Scientist: The target is an SRPBCC family protein from an Anaerolineales bacterium, possibly just one domain of it.

Target sequence: MKAIRIKKAIRVQAETTTVYAHLADITNHPGLQPLVVETQELGRSVDEAGHTVVHFFSIEQFRFLGFLPYRNKIRVKMVQVPEENLIIHEVESFPNIRLISQTRFEPKEGGGTAVSETLDIDTPNLLAGFVQKTADTAHEALLQNLKARLEAV

Starting minibinder: RNIVFESEEDRALYERIIREAKAGNQKDLKPYLALAAAMDNDPEVYAQLSPEGKKVLAFFRKYFPEYFPKR

A model of the two together, with the target as the first chain:
């Protein structure tokens, strides 16, 4: 197994509560993260710290080798920590990939929101280069798409 | 790797796989073989593959059997 850490950040010219709420709503995820085509909510709860926990499937679709269709049904646990302006995603994906994302939302003087994301990934050694490149590209697009959606008002 | 193909169809498929791997900037087939073996070993994932995807897995299993324990 190989450990990978990726950090990304972007500025979004929108109110922090609006940006937070957009990502916290899993029905907004399709097309935001470019591989995600569907989400399916499995359930909600409140944990011991009072945080909302959402369990869902995220359905990702891409082409292996450019011509092998591959649809990946990914189990996700989202923990919402609004008092810290934080969303945590805990992800388990085929083939034996584990990812924890921490997304922080910081209000900026002069308006807008700084959105930062840290990804901690654990992956099979032979897949490490592919997983790092794919995650890096997908989460860069996620942040750019978040910005584009919320600034198009 | 030097492979003696059993058919023209197998040789043509190999050439396509190599062409697509080069287009994806892959230096060898090892990541693809590891992923293909994982797909072959997971019934839910295997069931969702296209006929073309299943042909590629069968090709890999035939010519790179060391990556596929038992089907």
């Amino acid at each position: 197994m190989k450990a990978i850490r990726i950090k990304k950040a972007i500025r979004v010219q929108a109110e922090t509560t609006t940006v937070y709420a957009h990502l916290a709503d899993i029905t907004n995820h399709p097309g935001l993260q470019p591989l995600v085509v569907e989400t399916q909510e499995l359930g909600r709860s409140v944990d011991e710290a009072g945080h909302t926990v959402v369990h869902f499937f995220s359905i990702e679709q891409f082409r292996f080798l450019g011509f092998l269709p591959y649809r990946n049904k990914i189990r996700v646990k989202m923990v919402q920590v609004p008092e810290e302006n934080l969303i945590i995603h805990e992800v388990e994906s085929f083939p034996n990939i584990r990812l924890i994302s921490q997304t922080r939302f910081e209000p900026k003087e002069g308006g807008g929101t700084a959105v930062s994301e840290t990804l901690d990934i654990d992956t099979p050694n032979l897949l490490a280069g592919f997983v790092q490149k794919t995650a890096d590209t997908a989460h860069e697009a996620l942040l750019q798409n978040l910005k584009a959606r919320l600034e198009a008002v | 790797r030097n492979i003696v193909f059993e058919s023209e169809e197998d040789r043509a498929l190999y050439e396509r796989i190599i062409r697509e791997a080069k287009a994806g900037n892959q230096k060898d087939l090892k990541p693809y073989l590891a992923l293909a073996a994982a797909m072959d070993n997971d019934p839910e994932v295997y069931a969702q593959l296209s006929p073309e995807g299943k042909k590629v897995l069968a090709f890999f299993r035939k010519y790179f059997p060391e990556y596929f324990p038992k089907r």

Where is the site?

Colleague: It is largely hydrophobic, comprising target strand residues F64 and F67 through N72, loop residues L65, F94, P95, N96 and P124, and helical residues L126, L127 and F130. All structures and effects here are a model's predictions, likely but unverified by measurement.

Scientist: Each trial mutates the running best binder, initially the starting design. Is A21I/L49Y predicted to raise binding?

Colleague: It isn't; it lowers it, leaving no reliable pose. Neither binder A21 in helix 1 nor L49 in a loop has a steady target contact, so the contacts don't explain the loss.

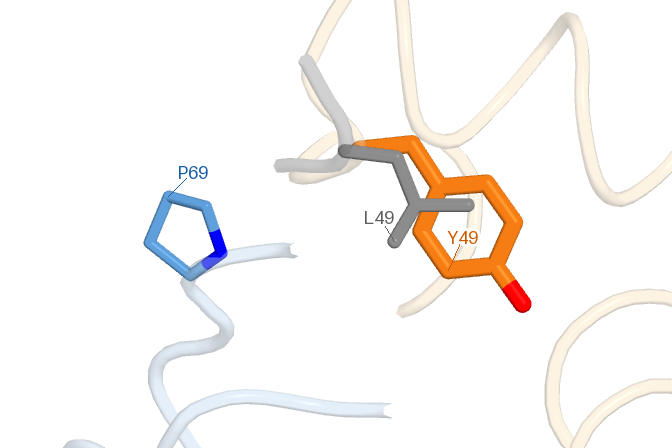
L49Y near target P69, with the old side chain gray, the new one orange and target residues blue, as in all close-ups. Here and below, any dashes link polar atoms that lie close in one sampled model; some don't hold up in repeat predictions, and the text doesn't count them.

Scientist: Does M39L leave predicted binding intact?

Colleague: No, it impairs it. Binder M39, in helix 2, lies against target F64, Y70 and F94, and with leucine the placement becomes uncertain. A shorter, branched chain may fit these rings less well than flexible methionine.

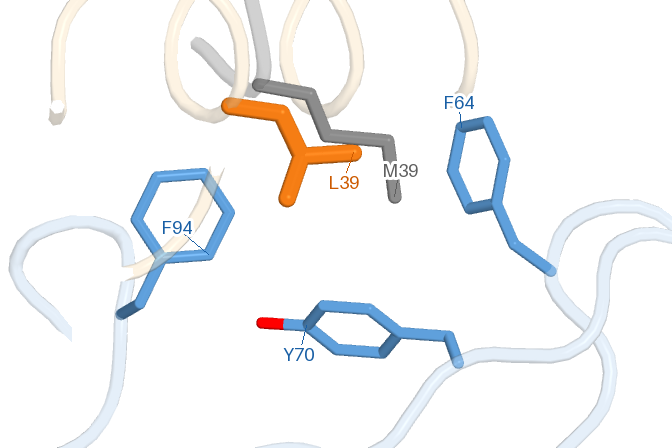
M39L with target F64, Y70 and F94.

Scientist: How would you characterise the impact of E20D on the modelled bound state?

Colleague: It is essentially unaltered. In helix 1, the shorter acid keeps target L65 but loses F67, while binder E52 picks up target L68. The starting design remains the running best.

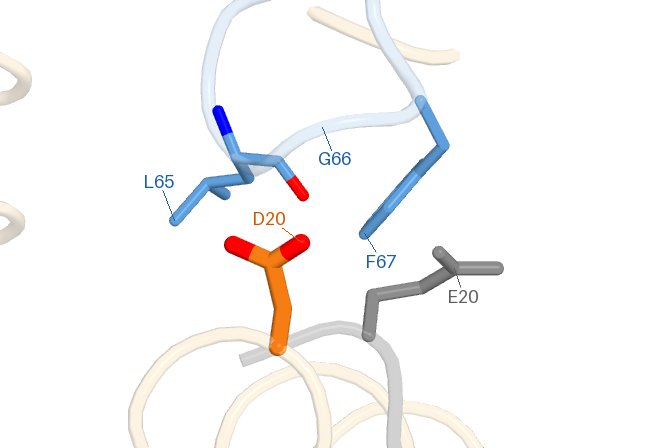
E20D with target L65, G66 and F67.

Scientist: Give a verdict on D42E: tighter, looser or the same binding?

Colleague: Looser, by prediction, with no dependable pose. Binder loop residue D42 only grazes target F94 and the charge is unchanged, so the contacts offer little explanation.

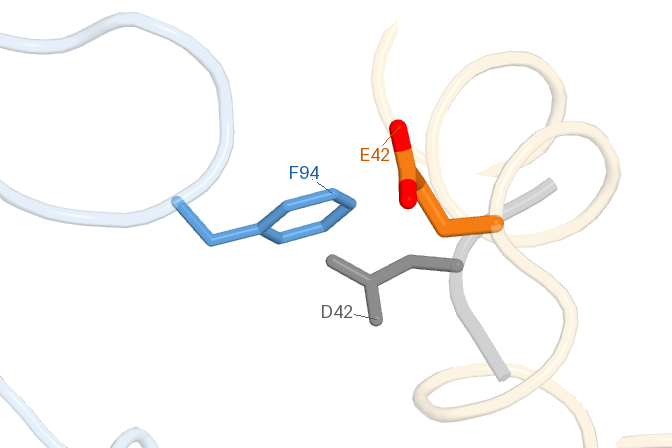
D42E with target F94.

Scientist: Say whether R16F/L35V raises predicted binding.

Colleague: It doesn't; it lowers it, and the pose is unresolved. Binder R16 in helix 1 rests on target F67, and L35 in helix 2 on F64, F94 and P95. Valine may be too short there, but either mutation could be responsible.

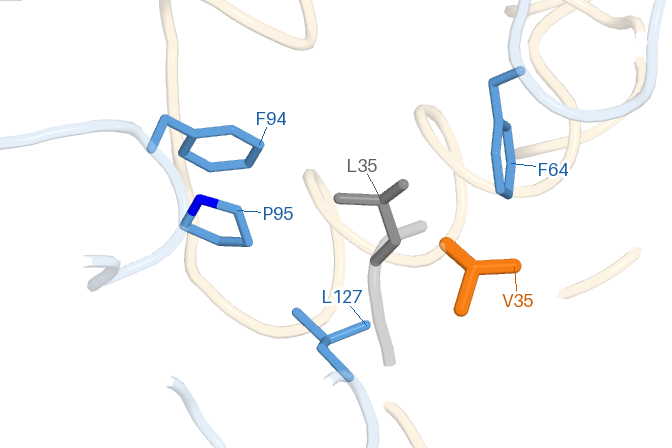
L35V, laid onto the earlier design's pose, with target F64, F94, P95 and L127.

Scientist: Does binding survive I17V/V45F in the model?

Colleague: Yes, essentially untouched, so neither is kept. Position 17 in helix 1 still meets target L65, and position 45 in helix 3 still meets Y70 and F94. Binder K30 gains target L126 and binder E52 gains F67 and L68, without evident benefit.

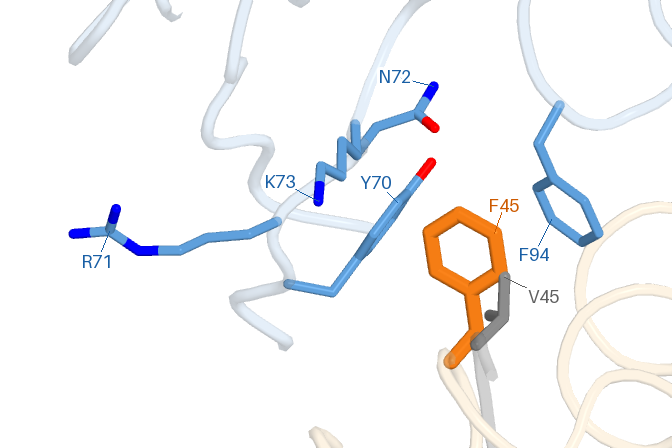
V45F with target Y70, N72 and F94.

Scientist: What does E20I/L35N do to the modelled bound state?

Colleague: It is destabilised, with no trustworthy pose. Binder E20 originally touches target L65 and F67. Asparagine at 35 would put a polar amide against greasy target F64, F94 and P95, a plausible cost that this pair doesn't isolate.

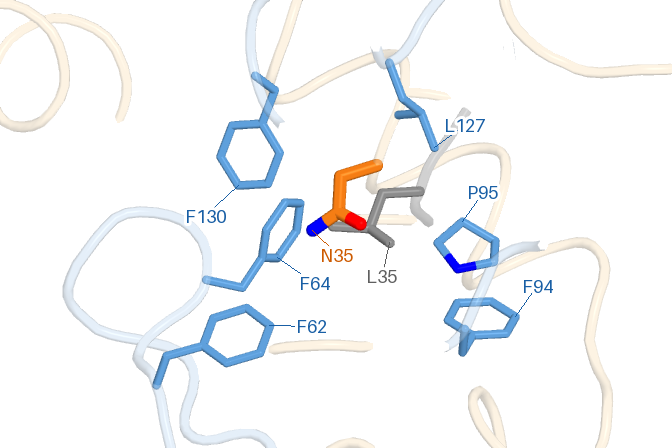
L35N with target F64, F94 and P95.

Scientist: Your verdict on R16E/L35I?

Colleague: Looser in the prediction, and the binder has no clear placement. The charge beside target F67 is reversed, while isoleucine branches closer to the backbone than leucine, perhaps fitting target F64, F94 and P95 poorly. Their effects can't be separated.

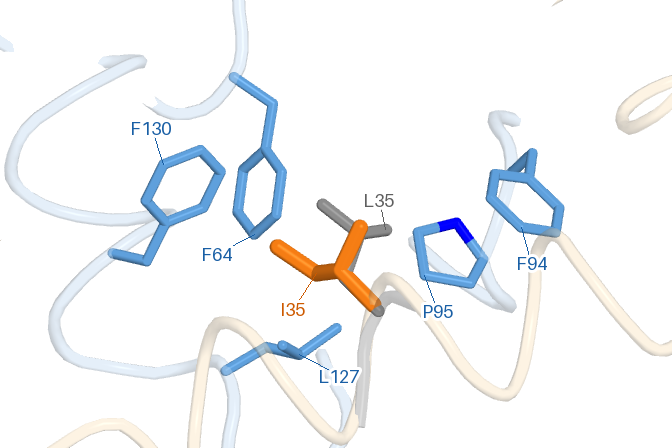
L35I with target F64, F94 and P95.

Scientist: Is Y32H/F60T expected to raise binding?

Colleague: It isn't; it lowers it, leaving the pose in doubt. Binder Y32 in helix 2 covers target F64 and L65, and F60 in helix 4 also meets L65. Smaller, more polar replacements may together cover that patch poorly.

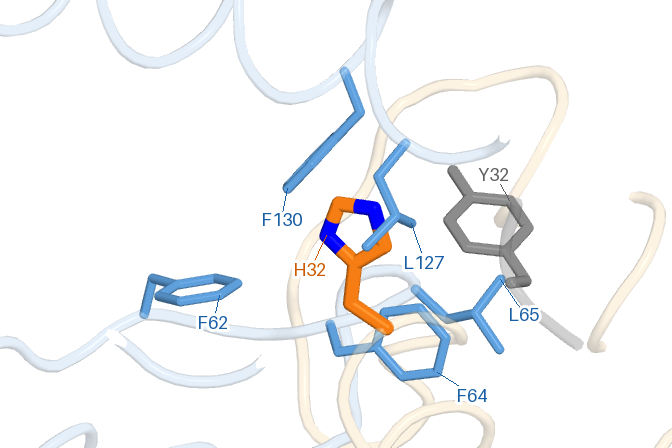
Y32H, laid onto the earlier design's pose, with target F64, L65 and F130.

Scientist: Does P31I/A34M leave predicted binding intact?

Colleague: No, it impairs it, and no firm pose emerges. In helix 2, binder P31 brushes target L126 and L127, and A34 sits against L126. Added bulk may crowd the target's helix, or losing proline may alter the binder's shape.

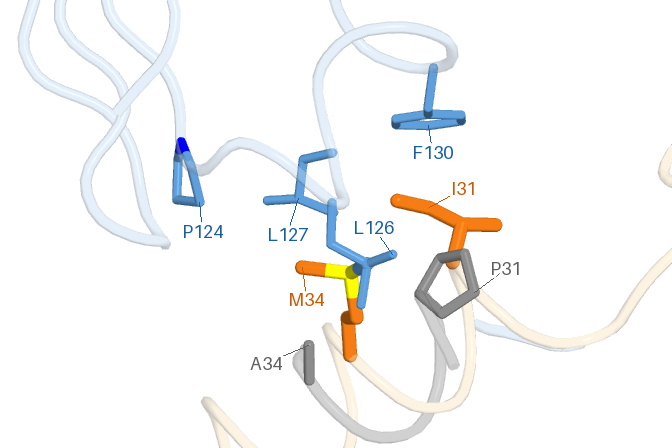
P31I/A34M with target P124, L126, L127 and F130.

Scientist: How does Y32A affect the modelled bound state?

Colleague: It is about unaltered, so tyrosine stays. Alanine still touches target F64 and L65, suggesting the ring is dispensable in this design.

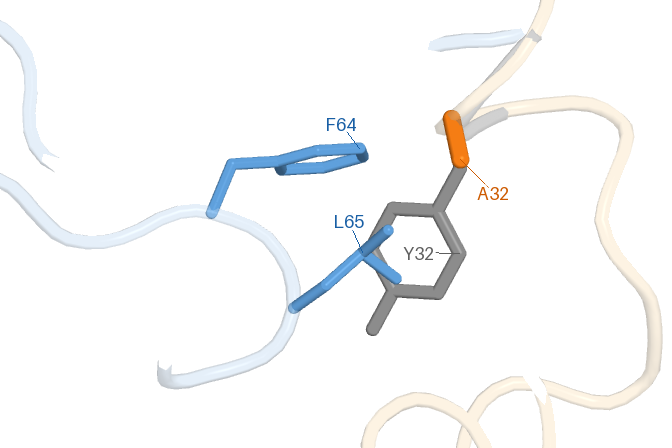
Y32A with target F64 and L65.

Scientist: Tighter, looser or the same for Y32F/L35V?

Colleague: Looser, as predicted, without a convincing pose. Position 32, beside target F64 and L65, tolerates even alanine, so suspicion falls on shortening L35 against F64, F94 and P95. That is an inference, since L35V never appears alone.

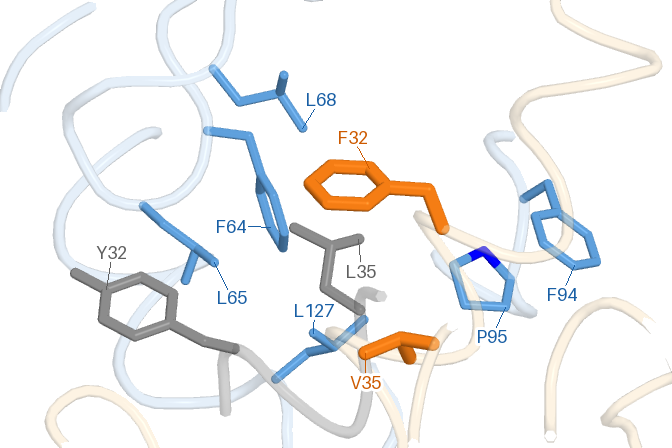
Y32F/L35V with target F64, L65, F94 and P95.

Scientist: Say whether I17Y/A21F raises computed binding.

Colleague: It doesn't; it lowers it, and the binding geometry is unclear. Binder I17 contacts target L65, while A21 has no steady partner. Two large rings a turn apart may overcrowd helix 1.

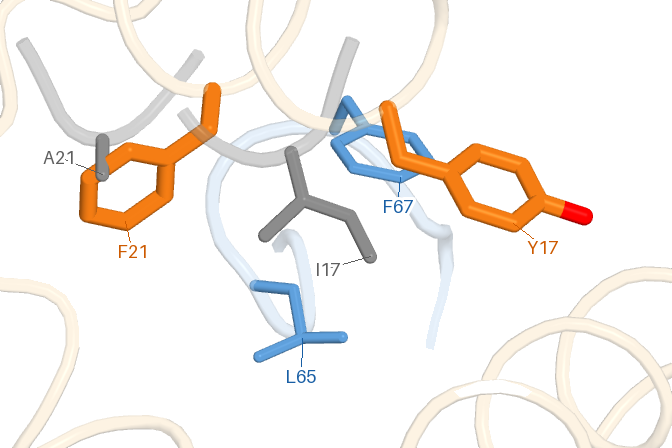
I17Y/A21F with target L65 and F67.

Scientist: Is predicted binding preserved with M39A?

Colleague: No, it is impaired, with no reliable placement. Alanine removes most of the side chain that meets target F64, Y70 and F94. Since leucine also fares worse, methionine's reach and flexibility probably matter.

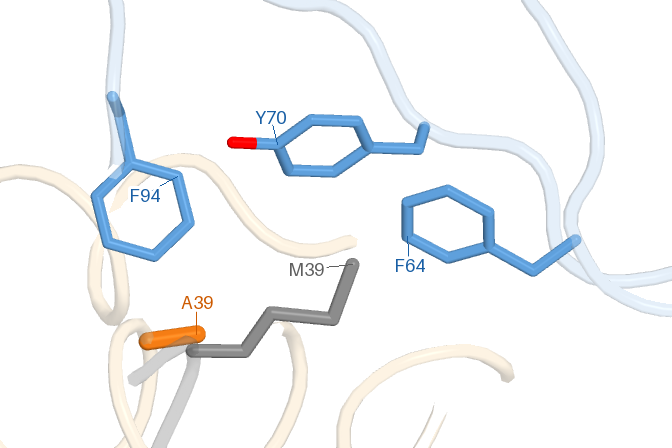
M39A with target F64, Y70 and F94.

Scientist: How would you characterise A38M's impact on the modelled bound state?

Colleague: It is stabilised, and this becomes the running best. Position 38 in helix 2 keeps the same partners, target F94 and P95, but methionine presumably buries more of their hydrophobic surface.

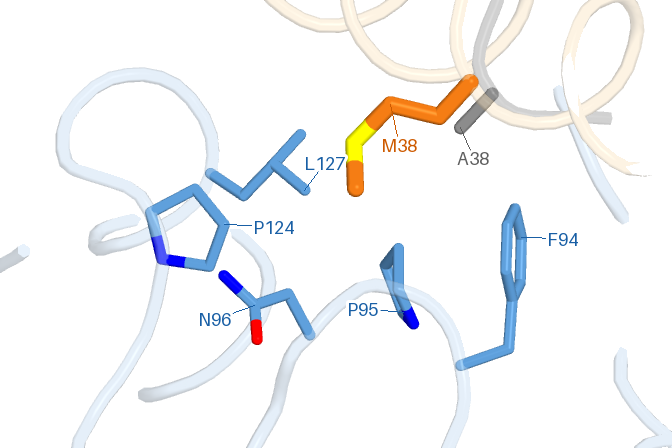
A38M with target F94, P95, N96, P124 and L127.

Scientist: And your verdict on V45M/G53L?

Colleague: Much tighter, by prediction, and both join M38 in the running best. Binder M45 keeps target Y70 and F94 and adds N72. In helix 4, G53 only skims target L68, whereas leucine nestles against F64, L68 and Y70, probably filling a gap.

Elsewhere, binder D42 settles against target F94 and binder Q48 hydrogen-bonds to the backbone of target R71, although binder F60 loses L65. Neither mutation can take sole credit.

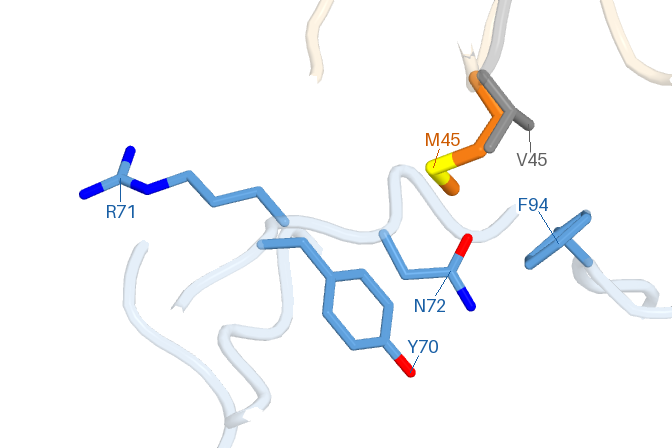
V45M with target Y70, R71, N72 and F94.

Scientist: Does E20I/Y32F raise predicted binding?

Colleague: It does, and both carry forward. Binder E20 by now touches only target F67, while isoleucine meets L65 as well. Binder F32 keeps target F64 and L65 and adds F130. Shedding a charge and a hydroxyl plausibly suits this oily surface.

Each mutation appears earlier in a losing pair with an L35 replacement, which strengthens the suspicion about that position, although the background differs.

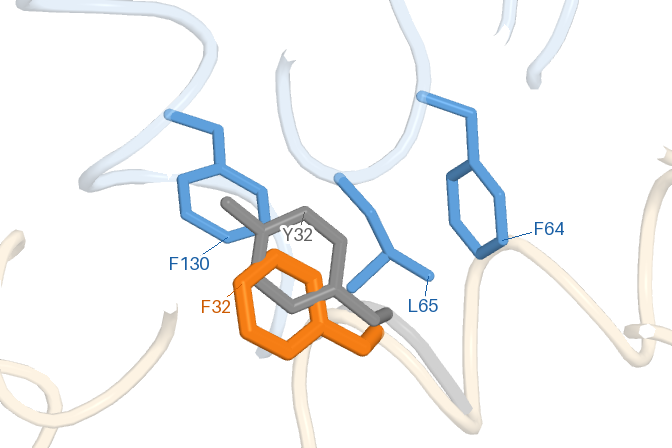
Y32F with target F64, L65 and F130.

Scientist: Does F32L/L53D leave predicted binding intact?

Colleague: No, it impairs it severely, no credible pose remains, and the pair is dropped. Binder F32 gives up the ring that meets target F64, L65 and F130. Aspartate at 53 would bury a charge against F64, L68 and Y70, probably the larger cost, though it isn't isolated.

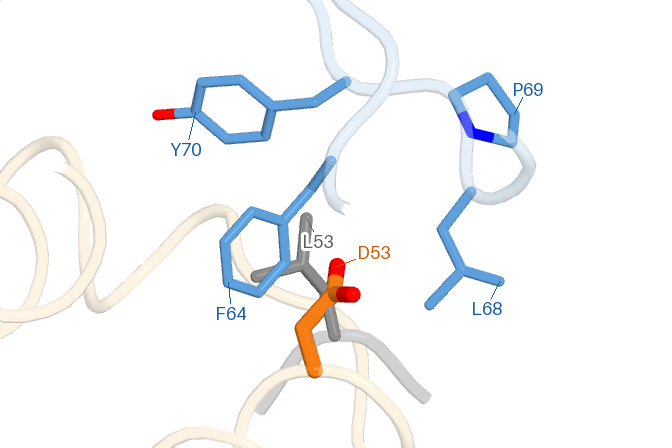
L53D with target F64, L68, P69 and Y70.

Scientist: Which design is best overall?

Colleague: The one carrying E20I/Y32F/A38M/V45M/G53L. It is predicted to bind far better than the start, with a confidently modelled interface.

Final sequence: RNIVFESEEDRALYERIIRIAKAGNQKDLKPFLALAAMMDNDPEMYAQLSPELKKVLAFFRKYFPEYFPKR

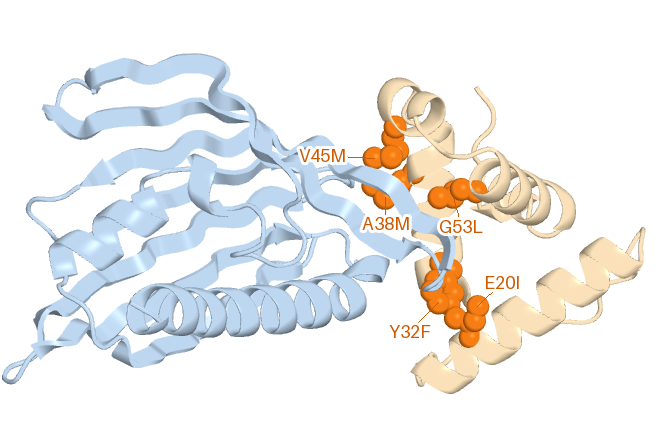
The whole final complex, with the target pale blue, the binder pale orange and side chains that differ from the start as orange spheres.

Scientist: What does this target want from a binder?

Colleague: The predictions favor broad hydrophobic coverage. In helix 2, that means L35, M38 and M39 against the patch formed by target F64, Y70, F94 and P95. Methionine at 39 has direct support, while the case for L35 rests on paired mutations.

They also favor binder M45 with L53 around target Y70, and I20 with F32 across target L65, F67 and F130. Binder Q48 adds a hydrogen bond to the target's backbone.

The modelled results argue against shortening M39, replacing L35, lengthening D42 or putting a charge at 53. Extra bulk at 17 and 21 together, or at 31 and 34, also fares poorly, so larger hydrophobic side chains seem useful only where they fit.